Target, a DUF2299 domain-containing protein from Thermogladius: MYGFLSKDSVEERVNEWLIQEGFIVRKLEAPPEARITWGLDVNTPPPFQVNFKVFKTLDKPDRLVVLIGVVVSPEHRKYLTSMRQEEVLRFMSRLTRILLTACVDCQLTIQPSILDPQTLTVALVLFDDEVRAQGKQVFLKTVMRVLNAYSIIVSLFNEAYPILPQQREQKHTQMYA

Starting minibinder: MRRLSVLKEFLREFRKAFEKSKKSGKPLVFVEDDFVYLVSGDGKFTGFNSYSAFEKFMEEFEEE

Predicted starting complex, target first:
């Protein structure tokens, strides 16, 4: 549905590359305040239904953002809300340090607060010039870095606060940790 | 070991930045263990692997 884009554009290239690799790609629907000028809502194929986004913003048209959002599950939030703030901060600071060490050049955002975490977002920036110079592999590497960051978050939550595997299967509409 | 001192230092810097951000209405930045942290008074917390990563996301931050 991006018929206005050049076949040589970064936007069209990454869309085609994702389809070639078997990802499920849709147009990204975002609120106006996000100022997104172009974007893709992307799912890994079954059985692993991991969702991430690839987009550009109005103020930074020369680069892609590759982003994955993780919601802290109700099960894990039950653990966190029963803990003292010092304990939450200890776990979240450890998670932050592990993730930032493993994910070069990434941004981790915790909302609404590191003391009351409900959403974790990991993002990477990939410049158009990098895509043009290095091609498909640099883009897919960036995607794999974001997917690996998601895996780390999930692993750390499950290691610290185990939940049943069947509870995990009930999270098909949102990405939970 | 030094794990307790690292946590105490992080907590100290976090609380300082958070309180200042609430008062000023502007986000504050602090650095700990080579990571860059952006703390806003509305509670949002953002961490970056490096100053370079921070700059990539916050370029207009350099200029008004």
């Amino acid at each position: 549905m991006y018929g206005f884009l050049s076949k040589d554009s970064v936007e069209e290239r990454v869309n085609e590359w994702l389809i070639q690799e078997g990802f499920i790609v849709r147009k990204l629907e975002a609120p106006p305040e996000a100022r997104i000028t172009w974007g893709l809502d992307v799912n890994t194929p079954p059985p692993f239904q991991v969702n991430f986004k690839v987009f550009k913003t109005l103020d930074k048209p020369d680069r892609l953002v590759v982003l994955i959002g993780v919601v802290v599950s109700p099960e894990h939030r039950k653990y966190l809300t029963s803990m003292r703030q010092e304990e939450v901060l200890r776990f979240m600071s450890r998670l932050t340090r592990i993730l930032l060490t493993a994910c070069v050049d990434c941004q981790l955002t915790i909302q609404p607060s590191i003391l009351d975490p409900q959403t974790l977002t990991v993002a990477l920036v990939l410049f158009d010039d990098e895509v043009r110079a290095q091609g498909k592999q640099v883009f897919l590497k960036t995607v794999m870095r974001v997917l690996n960051a998601y895996s780390i978050i999930v692993s750390l939550f499950n290691e610290a606060y185990p939940i049943l595997p069947q509870q995990r299967e009930q999270k098909h509409t949102q990405m939970y940790a | 070991m030094r794990r307790l001192s690292v946590l105490k230092e992080f907590l100290r810097e976090f609380r300082k930045a958070f309180e200042k951000s609430k008062k000023s209405g502007k986000p504050l930045v602090f650095v700990e263990d080579d990571f860059v942290y952006l703390v806003s008074g509305d509670g949002k917390f953002t961490g970056f692997n490096s100053y370079s990563a921070f700059e990539k996301f916050m370029e207009e931050f350099e200029e008004e």

All structures and binding effects here were predicted, and experiments might show otherwise.

## Variant 1

K44Y+F45Y was predicted to bind far less tightly than the starting design, which remained the template. Binder Lys44 and Phe45, in strand 3, had made backbone hydrogen bonds to target Pro112 and Ile110 and packed against Thr109, Ile110 and Ile114. The double tyrosine gave no reliable pose, perhaps because it disturbed this strand pairing.

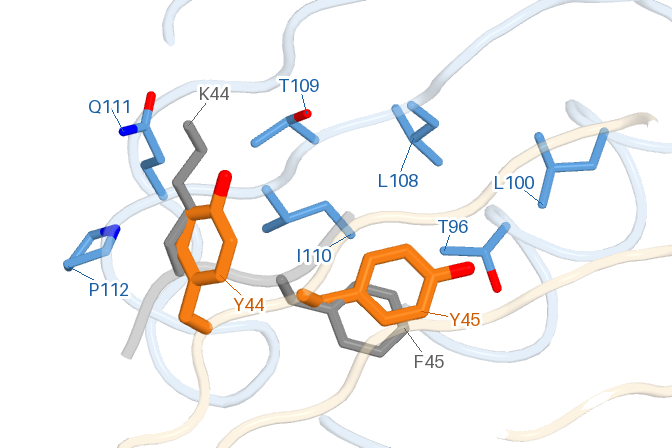
K44Y+F45Y near target Thr109, Ile110 and Pro112, with old side chains gray, new ones orange and target residues blue. Throughout, dashed lines are the polar contacts of just the one model drawn; the description keeps to bonds found in a majority of the models.

## Variant 2

For G47A+N49A, computed affinity improved. Both alanines preserved backbone hydrogen bonds, to target Leu108 and Cys106 respectively. Binder Asn49 had hydrogen-bonded to the backbone of target Leu100, whereas Ala49 packed against that residue and stayed on Val104 and Asp105. Small nonpolar groups plausibly suited this largely hydrophobic patch. This variant became the template.

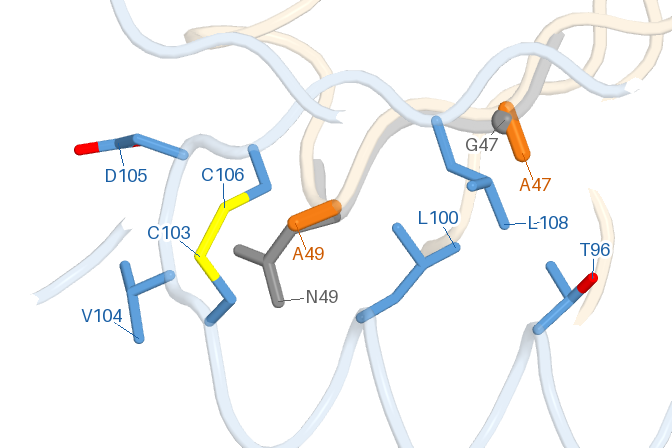
G47A+N49A near target Leu100, Val104, Cys106 and Leu108.

## Variant 3

All told, L4D+F10L bound more weakly in the model. In binder helix 1, Asp4 gained a salt bridge to target Arg90, but Leu10 only grazed target Ser93, where phenylalanine had packed. Binder Ala49 also lost its backbone bond to target Cys106. These losses apparently outweighed the new charge pair.

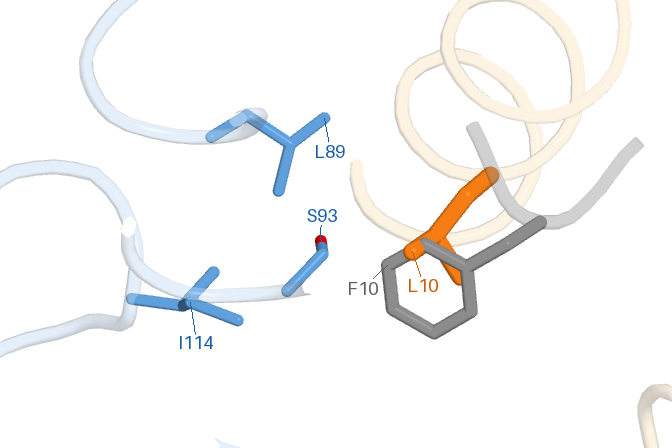
F10L near target Leu89, Ser93 and Ile114.

## Variant 4

Given L7N+F48M, the binder was expected to bind far worse. Its Leu7 had rested on target Arg90, and its Phe48 on target Gln107. No dependable complex emerged to show what replaced those contacts.

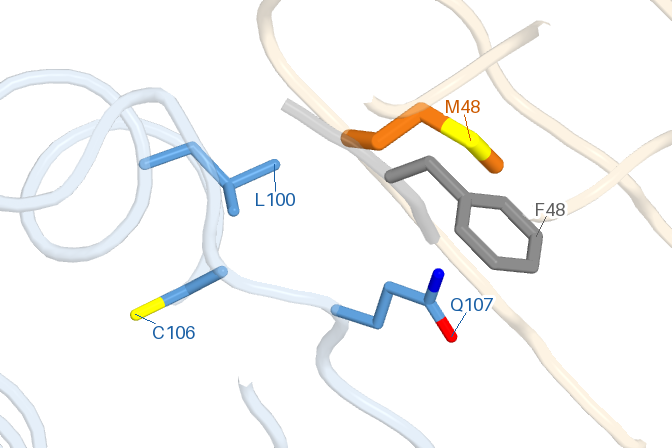
F48M near target Leu100, Cys106 and Gln107.

## Variant 5

For L4D+R15K+F48R, predicted binding was much lower. Binder Leu4 and Arg15 had made little contact, so losing the ring against target Gln107 seemed the likeliest cause, though the pose was too uncertain to tell.

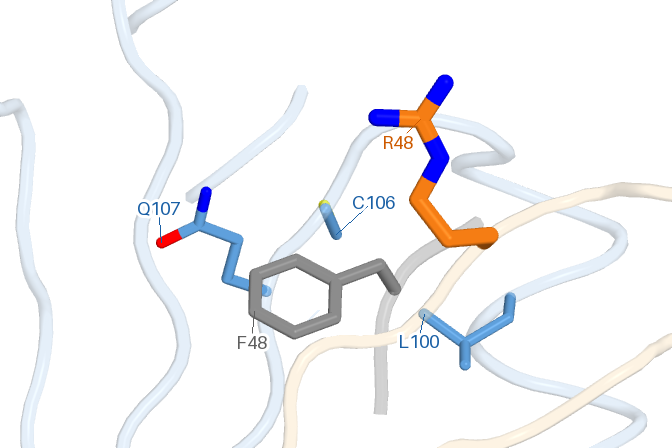
F48R near target Leu100, Cys106 and Gln107.

## Variant 6

L7V+F10L+F48R was predicted to bind much less tightly than the template. The mutations replaced side chains that had lain against target Arg90, Ser93 and Gln107. Disturbing helix and strand together may explain why the binder could not be placed reliably.

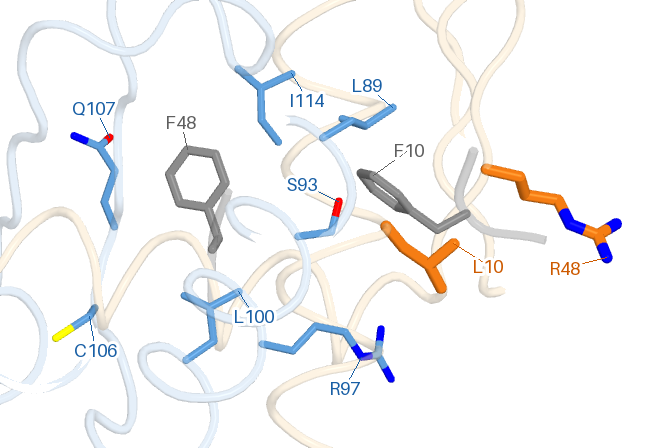
F10L+F48R laid onto the template's pose, near target Ser93 and Gln107.

## Variant 7

For F14Y+V36A+F45V, modelled affinity rose. The pose shifted, with binder Tyr14 keeping target Ile114 and exchanging Leu89 for Leu115, while binder Leu7 and Phe10 picked up target Leu89. Binder Val45 gave up packing on target Thr96 and Ile110 but retained the backbone bond and the Ile114 contact. Position 36 made no lasting contact before or after. Valine's preference for strands may have helped, but no mutation was isolated. All three were carried forward.

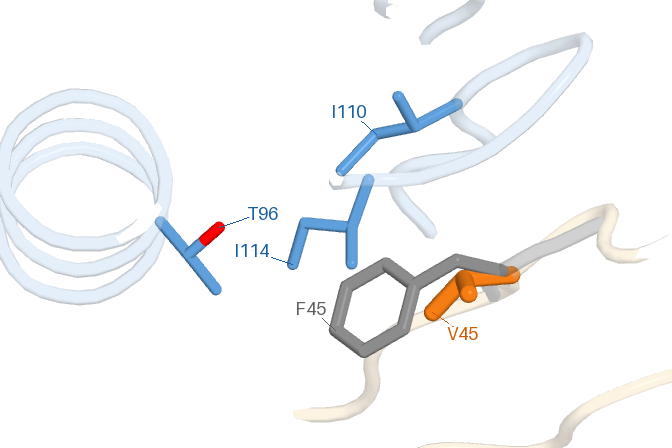
F45V near target Thr96, Ile110 and Ile114.

## Variant 8

Overall, L7M+F10W+F48P was computed to bind far more weakly. Binder Leu7 and Phe10 had shared target Leu89, and binder Phe48 had covered target Gln107. No trustworthy pose remained. Tryptophan may have crowded the helix contact, and proline, lacking a backbone NH, may have distorted strand 3.

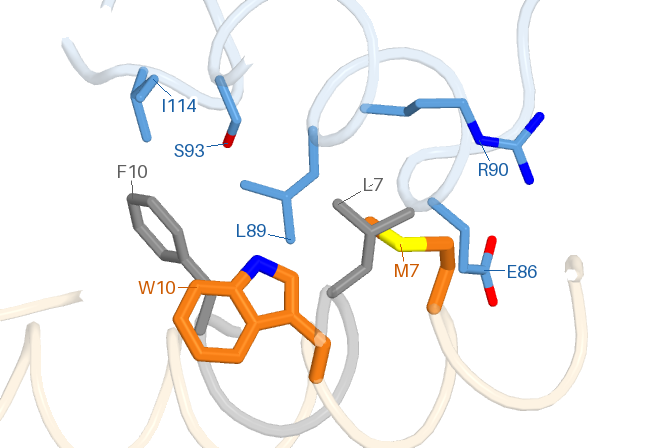
L7M+F10W near target Leu89, Arg90 and Ile114.

## Variant 9

With V45L+A47E, the binder was expected to bind much worse. Both positions had paired with the target's backbone, at Ile110 and Leu108. The new arrangement was uncertain, but glutamate would plausibly have pushed a charge into nonpolar surroundings.

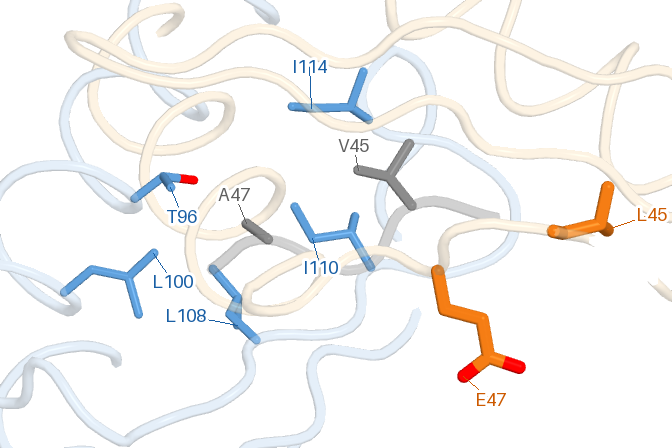
V45L+A47E laid onto the template's pose, near target Leu100, Leu108 and Ile110.

## Variant 10

For M1S+L7H+F48K, computed binding was far lower. Binder Met1 had only brushed target Arg90. More polar replacements for binder Leu7 and Phe48 probably mattered more, although no credible pose confirmed this.

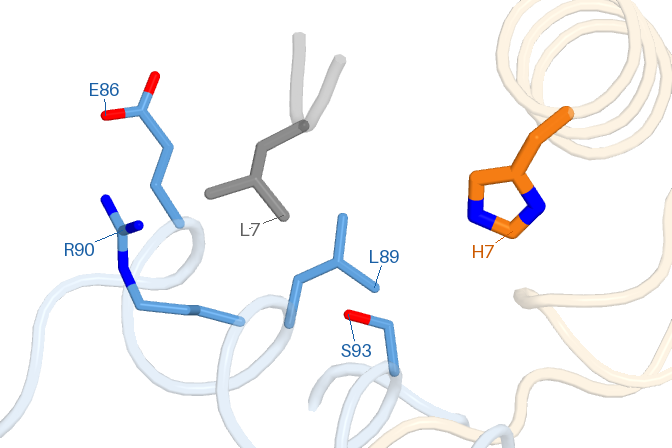
L7H laid onto the template's pose, near target Leu89 and Arg90.

## Variant 11

L4R+F48M was predicted to bind less tightly than the template. Binder Leu4 had skimmed target Glu86, whereas Arg4 sat near target Arg84, a potentially repulsive pairing. Binder Met48 only lightly touched target Leu100, Cys106 and Gln107, suggesting that a flexible chain substituted poorly for the flat ring.

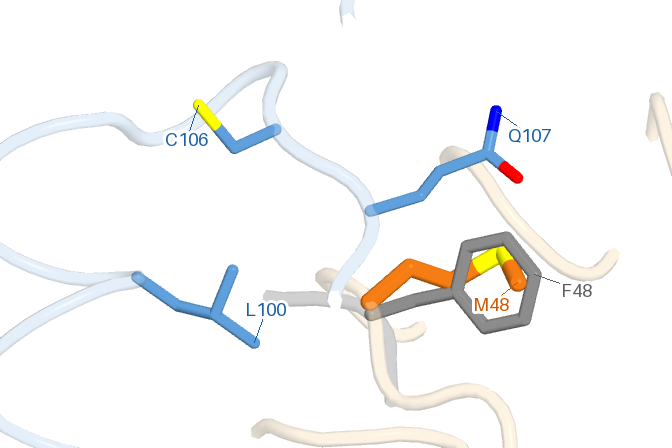
F48M near target Leu100, Cys106 and Gln107.

## Variant 12

For F35V+D42S, predicted affinity improved. Binder Phe35, in strand 2, had packed against target Arg97 and Leu100, which valine scarcely reached. Binder Ser42, like the aspartate, just grazed target Pro112. Elsewhere, binder Tyr37 gained target Ile114, while binder Leu7 lost target Leu89. The contacts did not clearly explain the gain. This variant became the template.

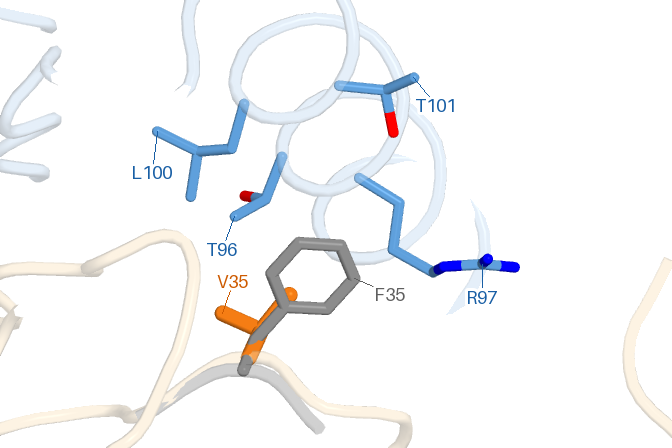
F35V near target Thr96, Arg97 and Leu100.

## Variant 13

All told, L7N+V45L bound far more weakly in the model. Both positions kept their partners, but binder Arg2 lost a hydrogen bond to target Arg90, binder Phe10 moved from target Ser93 to Ile114, and binder Tyr37 left that isoleucine. The polar asparagine or longer leucine may have unsettled neighboring packing.

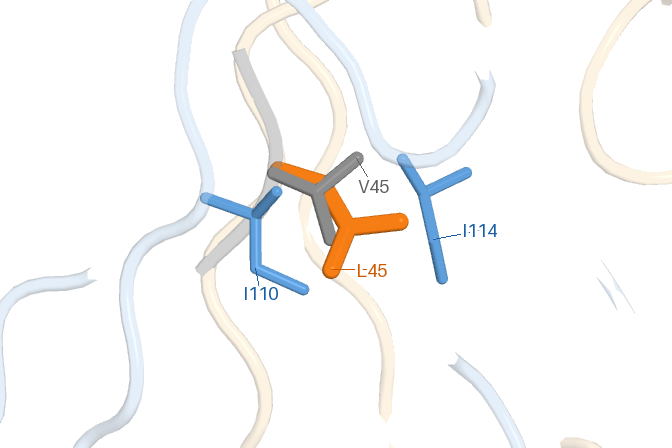
V45L near target Ile110 and Ile114.

## Variant 14

Given R3E+F10L+S52I, the binder was expected to bind worse. Its positions 3 and 52 had no persistent target contact in either form. Binder Leu10 kept target Leu89 but lost Ser93, again suggesting that leucine could not cover the ring's footprint. The bond from binder Arg2 to target Arg90 also disappeared.

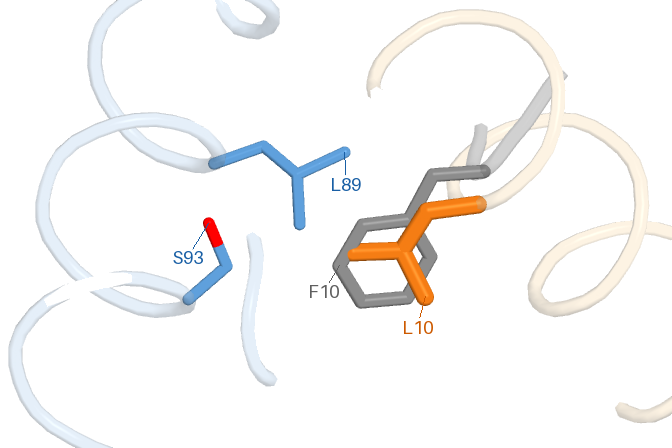
F10L near target Leu89 and Ser93.

## Variant 15

For L7V+T46V+A49N, modelled binding was lower. Binder Val7 added target Glu86 and Leu89 to its Arg90 contact, and binder Asn49 stayed on target Val104. However, binder Val46 lacked the hydroxyl for hydrogen bonding to target Thr109 and instead packed there and on Gln107, which binder Phe48 vacated. Those losses may have outweighed the added packing.

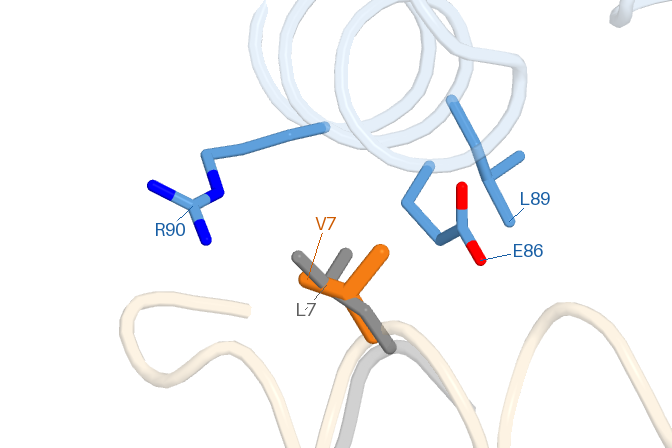
L7V near target Glu86, Leu89 and Arg90.

## Variant 16

L7D+F48E was predicted to bind far less tightly than the template. Carboxylates replaced the hydrophobic groups lying on target Arg90 and Gln107, and no convincing pose resulted. Despite its charge, that arginine may have served mainly as a packing surface.

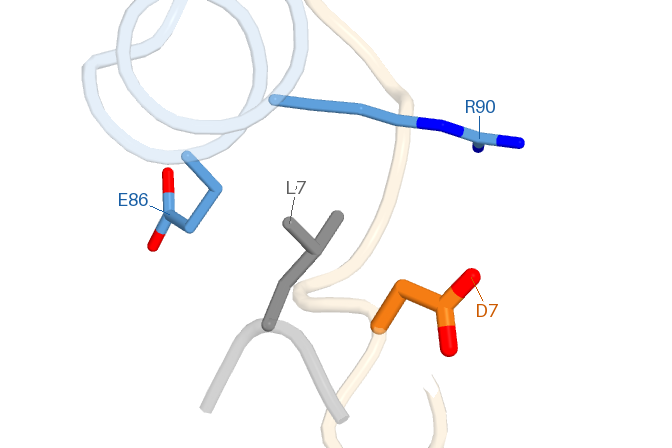
L7D near target Glu86 and Arg90.

## Variant 17

For F18H+G41P+K44S, computed affinity improved. Binder positions 18 and 41 had no stable target contact before or after. Binder Ser44 dropped lysine's contact with target Thr109 but kept Gln111 and the backbone bond to Pro112. Binder Tyr14 gained a hydrogen bond to target Ser113, while binder Glu64 left both the like-charged target Asp59 and its salt bridge with Lys60. The benefit may thus have been indirect. All three mutations were kept.

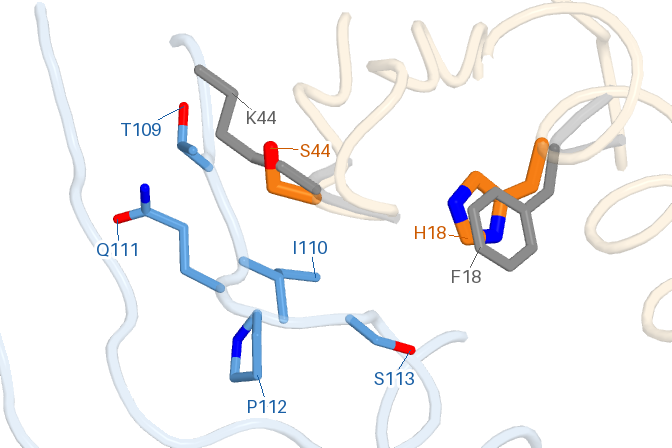
F18H+K44S with target Gln111, Pro112 and Ser113.

## Final design

Variant 17 was the best overall and was predicted to bind far better than the start. It carried F14Y+F18H+F35V+V36A+G41P+D42S+K44S+F45V+G47A+N49A.

Final sequence: MRRLSVLKEFLREYRKAHEKSKKSGKPLVFVEDDVAYLVSPSGSVTAFASYSAFEKFMEEFEEE

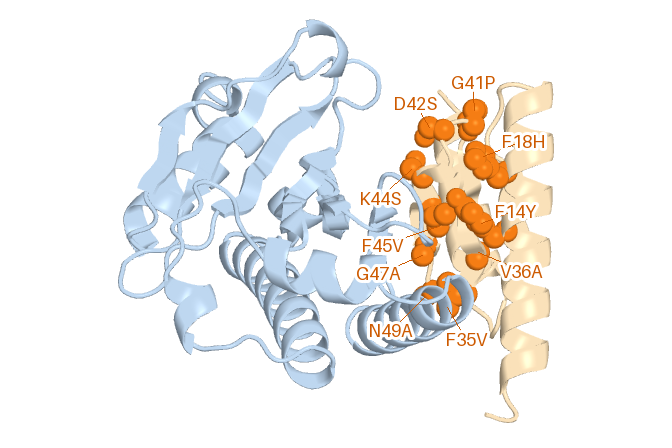
The final complex, with the target pale blue, the binder pale orange and side chains that differ from the start as orange spheres.

## What the target wanted

The predictions favored a binder strand paired through positions 44, 45 and 47 with the backbone of target Pro112, Ile110 and Leu108. Its preferred side chains were mostly compact: Ser44, Val45 and Ala47, followed by Ala49 in the loop. Binder Thr46 supplied a hydrogen bond to target Thr109, and binder Phe48 an aromatic face for target Gln107.

On helix 1, they favored leucine at 7 against target Arg90, phenylalanine at 10 across target Leu89 and Ser93, and tyrosine at 14 beside target Ser113, Ile114 and Leu115. Binder Tyr37 packed on target Thr96 and Ile114, while the binder's acidic Asp33 and Glu60 paired with target Arg97 and Arg63.

Every variant replacing binder Leu7, Phe10 or Phe48 was predicted to bind worse, as were those with leucine or tyrosine at 45, glutamate at 47 or a charge at 4. Since mutations always came in groups, these were patterns to avoid rather than effects established for single residues.